The target is a peptidase A2 domain-containing protein from the archaeal group Candidatus Altarchaeota, and the sequence here may be just one domain of it. The binder is a helical, 92-residue minibinder.

Target: MALTVRYKKGPKRVYRPYIEVVLCNEDKSKKVACLLDSGADTSFIPRAFAEYLNLNLSAEPEESKGVMGTFETVLSHMTIIVPKARPRIILPVVPVRVPVEDKFDPMFLIGRNGFFDKFEITFREHKREVKLKIVPKRAY

Starting binder: MSEEEEEEDMSKAKFLAFFREKLQKEASEKSKSKKERERSLRRLGTILMFAFSGDSESTREERKQALSAMKEAFKNDPELVEEIEENLKELE

Co-folded model of the target and the binder:
């Protein structure tokens, strides 16, 4: 089954492929729009949001390099639920990078690791929409 | 209300309570300069408002409650509140 989502205006008034997901860990959750970002290896959420979710942030900081410059992040994991997919999709252990401190405009990004290989993703830029189609699991 | 709607309302309430407390603690943080504290408050407020704006099922009243929490923390800097509100309009 496929989920089609229209682009939404992001922080810079540009239409972008945001999808609504539930980010959760333990007994904490919050629905939020995240940018589907095929240019990002790993998902990224703000530090304060990760603290709300009570993510494990004890890993050694690592340097990350991006368009905005160099900054330190900690690797953690969270659950991502795609509640509007049919069937509903739960991805229980998705890697996420969390900045050591919130220095820049907050970003909610879904990167490739742990997410993109579960779907065929079609970006239809001329219609400002994105389609997510579940990849069937292989039988053994 | 259905059980699913009650659970989502509780989740939004927990999220708001967490950020309201975090904003209040940051607003009274004396180990930082006033300028650094204001930058930290701006970033926290933006995260809060973005999260509610990004939820298509959040109500106008819930967004007003989030904005109220931010405005209370920023009460001594109305220009900062206006800047945050302006940035959030760009998300809608």
């Amino acid at each position: 089954m496929a989920l089609t989502v229209r682009y939404k205006k992001g922080p810079k008034r540009v239409y972008r492929p945001y999808i609504e997901v539930v980010l959760c860990n333990e007994d904490k959750s919050k629905k939020v729009a995240c940018l589907l970002d095929s240019g990002a290896d790993t998902s990224f959420i703000p530090r304060a949001f990760a603290e709300y979710l009570n993510l494990n942030l004890s890993a050694e900081p690592e340097e990350s390099k991006g368009v905005m410059g160099t900054f330190e992040t900690v690797l953690s994991h969270m659950t991502i639920i795609v509640p509007k997919a049919r069937p509903r999709i739960i991805l229980p252990v998705v890697p996420v990078r969390v900045p050591v401190e919130d220095k820049f405009d907050p970003m909610f990004l879904i990167g490739r690791n742990g997410f993109f290989d579960k779907f065929e993703i079609t970006f239809r830029e001329h219609k400002r929409e994105v389609k997510l189609k579940i990849v069937p699991k292989r039988a053994y | 209300m259905s059980e699913e709607e009650e659970e989502e309302d509780m989740s939004k309430a927990k999220f708001l309570a967490f950020f309201r407390e975090k904003l209040q603690k940051e607003a009274s943080e004396k180990s930082k300069s006033k300028k650094e504290r204001e930058r930290s408050l701006r970033r926290l407020g933006t995260i809060l408002m973005f999260a509610f704006s990004g939820d298509s099922e959040s109500t106008r009243e819930e967004r007003k409650q989030a904005l109220s929490a931010m405005k209370e923390a920023f009460k001594n800097d109305p220009e900062l509140v206006e800047e945050i509100e302006e940035n959030l309009k760009e998300l809608e």

The site spans a target helix carrying Ala48, Phe49, Glu51 and Tyr52, a lysine-rich stretch from Lys28 to Ala33, and a loop from Asp102 to Pro106, with Phe108 just beyond. The binder meets it mainly with its first two helices and the loop after them. Every structure and outcome here comes from a prediction model, and none from a lab measurement. Each mutant is compared with its parent, the best design up to that point.

Is predicted binding gained or reduced with p.Phe50Met? Phe50, on the binder's second helix, rests against target Pro11, Val32 and Phe108. Gained, the model predicts, and this mutant becomes the parent. Methionine keeps the contact with target Phe108 and trades Pro11 and Val32 for Pro106. A flexible hydrophobic chain may settle into this patch more easily than a rigid ring.

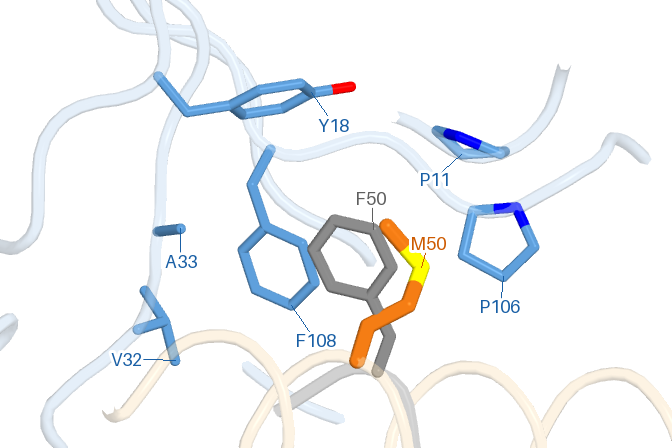
p.Phe50Met near target Pro11, Val32, Pro106 and Phe108, with the old side chain gray, the new one orange and target residues blue. Throughout, dashed lines are the polar contacts of just the one model drawn; the text follows the consensus of the predictions, so the two can differ.

Is p.Lys14Glu+p.Asp55Val predicted to bind better or worse than the parent? Lys14, on the first helix, only grazes target Asp27 and Tyr52. Asp55, in the loop, forms a salt bridge with target Lys30 and leans on Lys31, though it sits near the like-charged Glu20. Worse; predicted binding drops. Glu14 still hardly reaches the target, while Val55 touches target Lys31 and Val32 but cannot make the salt bridge. Binder Ile47 also slips off target Phe49. The lost charge pair is a plausible cause, though either mutation could contribute.

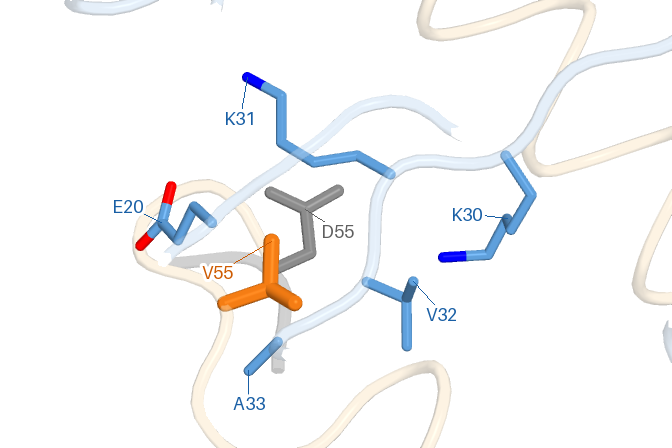
p.Asp55Val beside target Glu20, Lys30, Lys31 and Val32.

Where does the prediction put p.Arg43Gln: stronger binder, weaker binder or no change? Arg43, on the second helix, hydrogen-bonds to the backbone of target Asp102 and lies against Asp102 and Lys103. No change is predicted, so arginine stays. Glutamine hydrogen-bonds to the backbone of target Lys103 and Phe104 and touches Asp102 and Pro106. This loop seems content with a neutral polar partner.

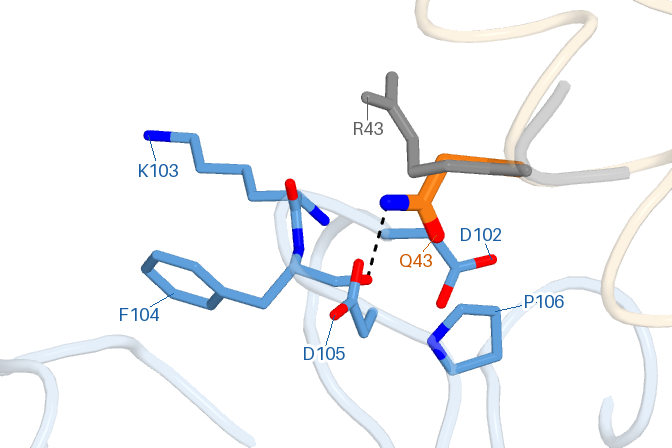
p.Arg43Gln beside the target loop from Asp102 to Pro106.

Is p.Glu4Gln predicted to bind worse than the parent? Glu4, near the start of the binder, forms a salt bridge with target Arg88. No, the prediction is about the same, and the parent stands. Gln4 only brushes the arginine. An exposed salt bridge at the edge of an interface competes with water, which may be why this one is dispensable.

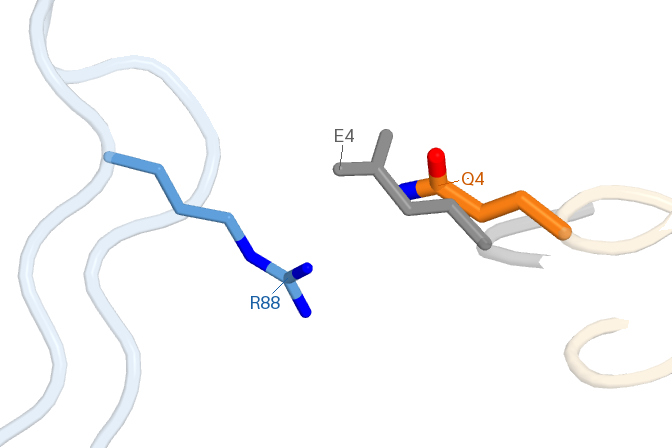
p.Glu4Gln beside target Arg88.

Does modelled binding rise or fall with p.Ser56His? Ser56, in the binder's loop, hydrogen-bonds to target Glu20 and Lys84, and its backbone also bonds to Glu20. It falls in the prediction, and the mutant is set aside. Histidine finds no lasting partner, and binder Ile47 and Ala51 come away from target Phe49 and Lys30. The small hydroxyl probably suits a close polar arrangement that a bulky ring cannot reproduce.

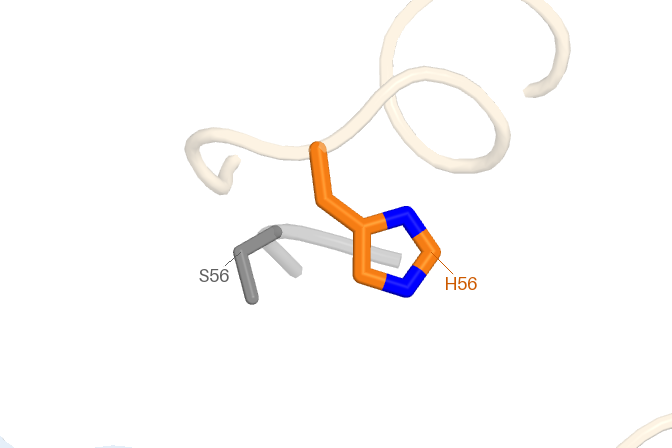
p.Ser56His, with the old binder laid onto the new pose and no target residue close enough to draw.

If we ordered p.Phe18Lys+p.Glu57Lys, would it be expected to bind better or worse? Phe18, on the first helix, lies against target Glu51 and Tyr52, and Glu57, in the loop, pairs with target Lys31. Far worse, by prediction. The model cannot place this mutant with confidence, so there are no new contacts to trust. Losing an aromatic surface could hurt, as could putting a positive charge beside target Lys31, and the two effects cannot be separated.

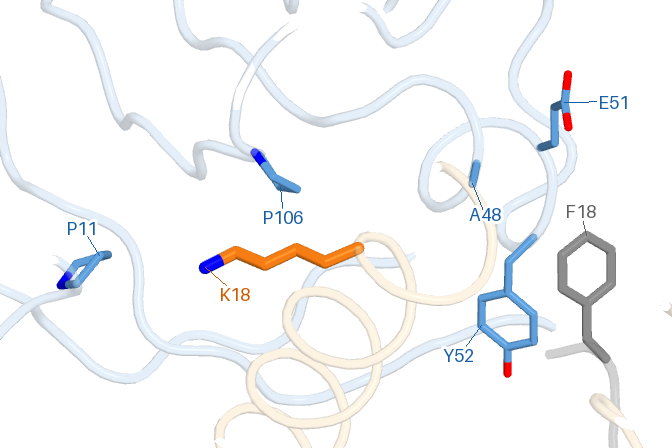
p.Phe18Lys, laid onto the earlier design's pose, near target Ala48, Glu51 and Tyr52.

Is p.Ser53Met+p.Asp55Thr modelled as a stronger binder, a weaker one or neither? Ser53, late in the second helix, has no regular target partner, while Asp55 holds the salt bridge to target Lys30. It is predicted to be much weaker. Met53 reaches target Tyr18, and Thr55 touches target Glu20, Lys31 and Val32, but the salt bridge goes, as do binder Ile47's contact with target Phe49 and Ala51's with Lys30. The new packing apparently cannot replace the old, although the bulkier Met53 may share the blame.

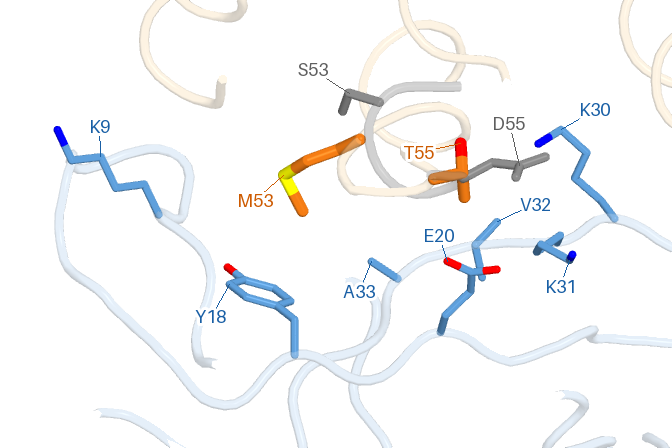
p.Ser53Met+p.Asp55Thr near target Tyr18, Glu20, Lys30, Lys31 and Val32.

Is p.Glu8Gln+p.Lys22Glu expected to bind worse than the parent? Both positions are on the first helix: Glu8 pairs with target Lys31, and Lys22 pairs with target Glu51 while resting on Ala48. Yes, far worse in the model. The binder adopts a different pose, in which neither new residue holds on to the target. Repulsion between Glu22 and target Glu51 is a natural suspect, but it is not tested alone.

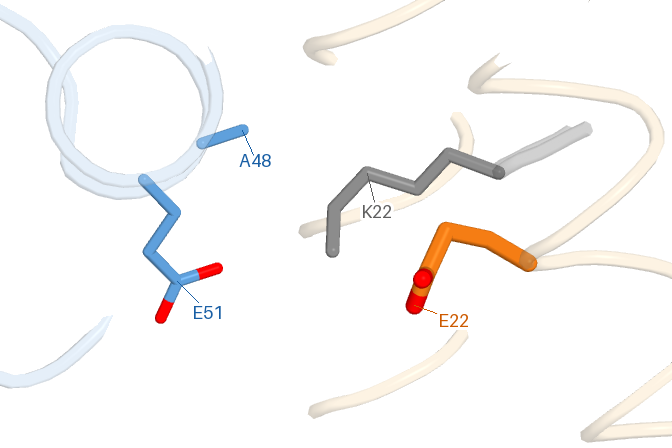
p.Lys22Glu with target Ala48 and Glu51.

Is computed binding gained or reduced with p.Arg43His? The parent's Arg43 still sits against target Asp102 and Lys103, bonded to the Asp102 backbone. Neither; predicted binding is essentially unchanged, and the parent is kept. Histidine hydrogen-bonds to target Asp102 and the Phe104 backbone and touches Pro106, which binder Met50 lets go of. Arginine, glutamine and histidine all find backbone partners here, suggesting that hydrogen bonding matters more than shape or charge.

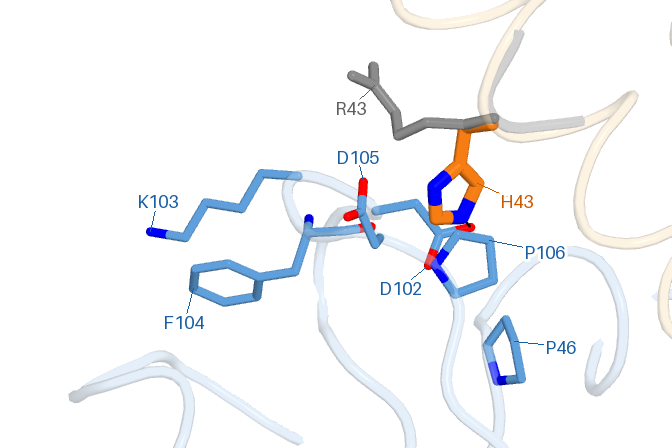
p.Arg43His near target Asp102, Phe104 and Pro106.

Is p.Thr46Ala predicted to bind better or worse than the parent? Thr46, on the second helix, sits against target Pro106. Neither, the model puts it about level, so threonine stays. Alanine touches the same proline, which suggests that a small nonpolar surface is enough and the hydroxyl adds little.

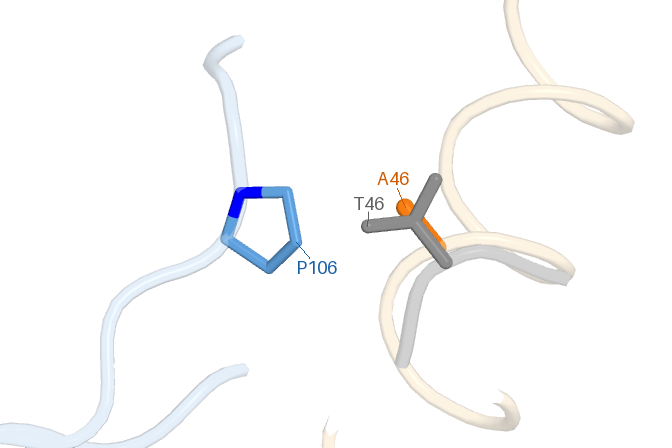
p.Thr46Ala beside target Pro106.

Which bin fits the predicted binding of p.Glu8Asp+p.Ser11Gln: stronger, weaker or unchanged? Glu8 forms its salt bridge with target Lys31, and Ser11, a turn along the first helix, makes only a backbone hydrogen bond to target Tyr52. Stronger, in the prediction, and both mutations pass into the new parent. The shorter Asp8 loses steady contact with the target. Gln11 keeps the Tyr52 bond, hydrogen-bonds to the backbone of target Asp27 and Ser29, and lies against Lys28 and Ser29. Binder Phe15 also gains a backbone hydrogen bond to Tyr52. Glutamine's reach is an appealing explanation, but the gain belongs to the pair.

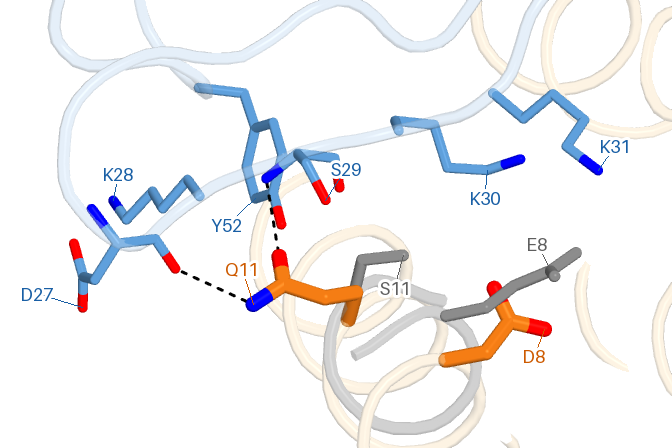
p.Glu8Asp+p.Ser11Gln near target Asp27 through Lys31 and Tyr52.

Is p.Ile47Val+p.Thr59Leu expected to bind worse than this parent? Ile47, on the second helix, nestles among target Pro46, Phe49 and Pro106, while Thr59, in the loop, has no consistent target contact. Yes, it is predicted to be far worse. Valine touches the same residues and Leu59 stays clear of the target. Elsewhere, binder Ala51 loses its packing on target Lys30, and the backbones of binder Gly54 and Ser56 lose hydrogen bonds to target Ala33 and Glu20. Either a looser fit at 47 or a reshaped loop could be responsible.

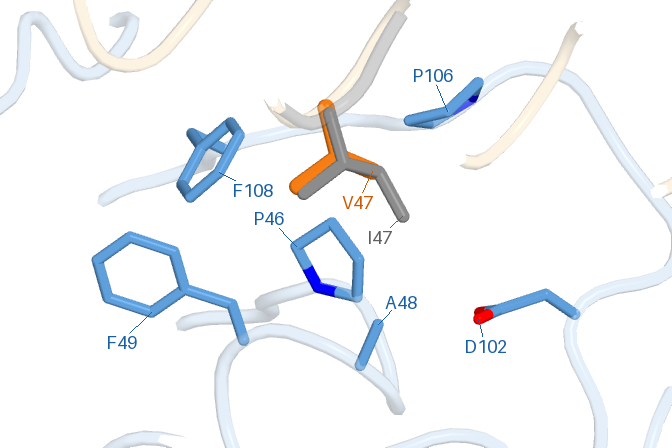
p.Ile47Val among target Pro46, Phe49 and Pro106.

Does predicted binding rise or fall with p.Phe19Val? Phe19, on the first helix, covers target Ala48. It falls steeply in the model. Valine no longer holds that contact, and binder Lys14, Lys22 and Ile47 lose their packing against target Tyr52, Ala48 and Phe49, respectively. A few contacts appear elsewhere, without making up the loss. The large ring probably helps seat both binder helices against the target helix.

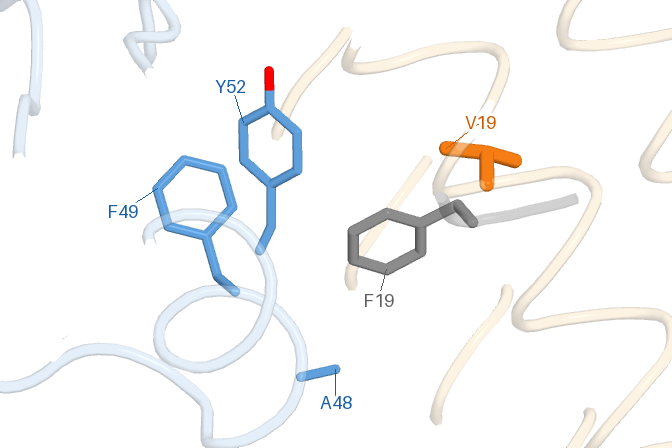
p.Phe19Val near target Ala48, Phe49 and Tyr52.

Would p.Ile47Val+p.Asp55Val be expected to bind better or worse than the parent? Ile47 sits among target Pro46, Phe49 and Pro106, and Asp55 pairs with target Lys30. Far worse; computed binding drops sharply. Val47 keeps its neighbors, and Val55 touches target Lys31 and Val32 with no salt bridge. Binder Ala51 again leaves target Lys30, and the backbone bond between binder Gly54 and target Ala33 breaks. Removing Asp55 also removes its like-charge encounter with target Glu20, yet binder Glu57 then comes close to Glu20 instead. Both mutations remain suspects.

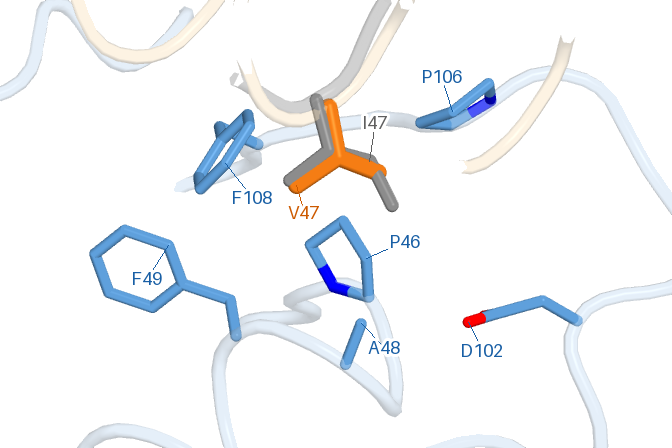
p.Ile47Val near target Pro46, Phe49, Pro106 and Phe108.

Is p.Lys14Glu+p.Ile47Val predicted to be stronger, weaker or no different? In the current parent, Lys14 forms a salt bridge with target Asp27 and rests on Tyr52, while Ile47 occupies its hydrophobic patch. Weaker, the model says. Glu14 pairs with target Lys28 instead, and Val47 again keeps its partners. Binder Gln11 and Phe52 lose their packing on target Lys28 and Lys30, and binder Phe15 loses its backbone bond to Tyr52. Every mutant carrying Val47 falls short of its parent, hinting that isoleucine's extra carbon matters, though its own contacts do not show why and it is never changed alone.

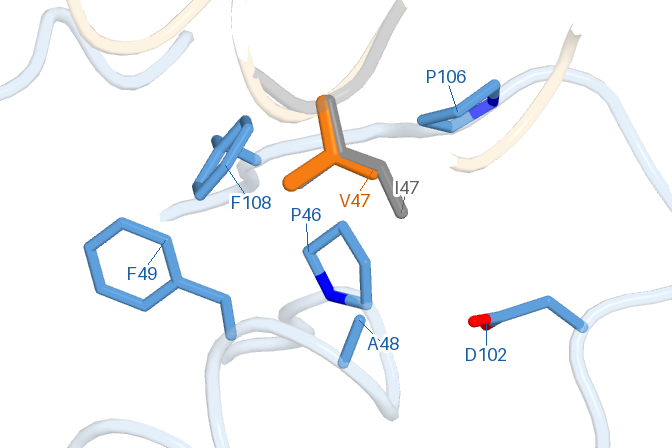
p.Ile47Val with target Pro46, Ala48, Phe49 and Pro106.

Is p.Lys14Arg+p.Met50Gly predicted to bind worse than the parent? Lys14 engages target Asp27 and Tyr52, and Met50 lies across target Pro106 and Phe108. Yes, predicted binding is worse. Arginine keeps lysine's contacts and adds a hydrogen bond to the Asp27 backbone, but glycine has no side chain to offer, and binder Ala51 loses its packing on target Lys30. Glycine also tends to destabilize helices, making it the likelier culprit, though neither mutation is isolated.

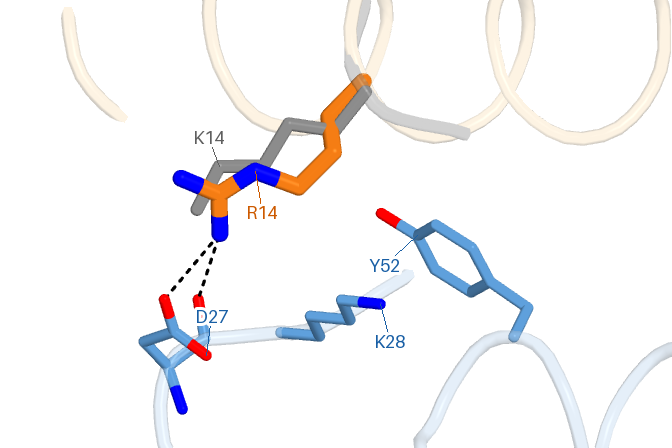
p.Lys14Arg near target Asp27, Lys28 and Tyr52.

The best design is therefore p.Glu8Asp+p.Ser11Gln+p.Phe50Met, which has a confidently modelled interface and is predicted to bind better than the starting binder.

Final binder: MSEEEEEDDMQKAKFLAFFREKLQKEASEKSKSKKERERSLRRLGTILMMAFSGDSESTREERKQALSAMKEAFKNDPELVEEIEENLKELE

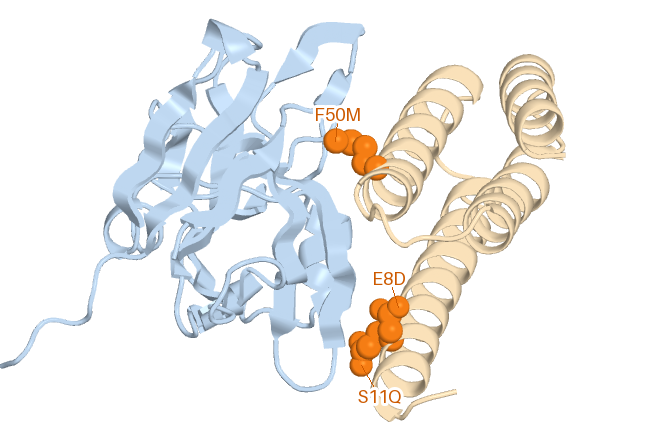
The final complex, with the target pale blue, the binder pale orange and the side chains that differ from the start as orange spheres.

For this target, the predictions favor a well-filled hydrophobic center. Binder Phe15, Phe18 and Phe19 cover the target helix from Ala48 to Tyr52, with the clearest evidence for a large side chain at 19. On the second helix, Ile47 meets target Pro46, Phe49 and Pro106, and methionine is preferred to phenylalanine at 50, beside target Phe108.

Around that center, they favor matched polar partners: positive residues at binder positions 14 and 22 for target Asp27 and Glu51, acids at 55 and 57 for target Lys30 and Lys31, and a small serine at 56 for target Glu20 and Lys84. Gln11, introduced with Asp8, reaches the target backbone at Asp27 and Ser29. Binder positions 4, 43 and 46 tolerate the substitutions tried.

The changes to avoid are shrinking Phe19 and putting a bulky ring at 56. On evidence from paired mutations only, the predictions also disfavor trimming 47 or 50, replacing Phe18 with lysine, neutralizing Asp55, and reversing the charge at 14, 22 or 57.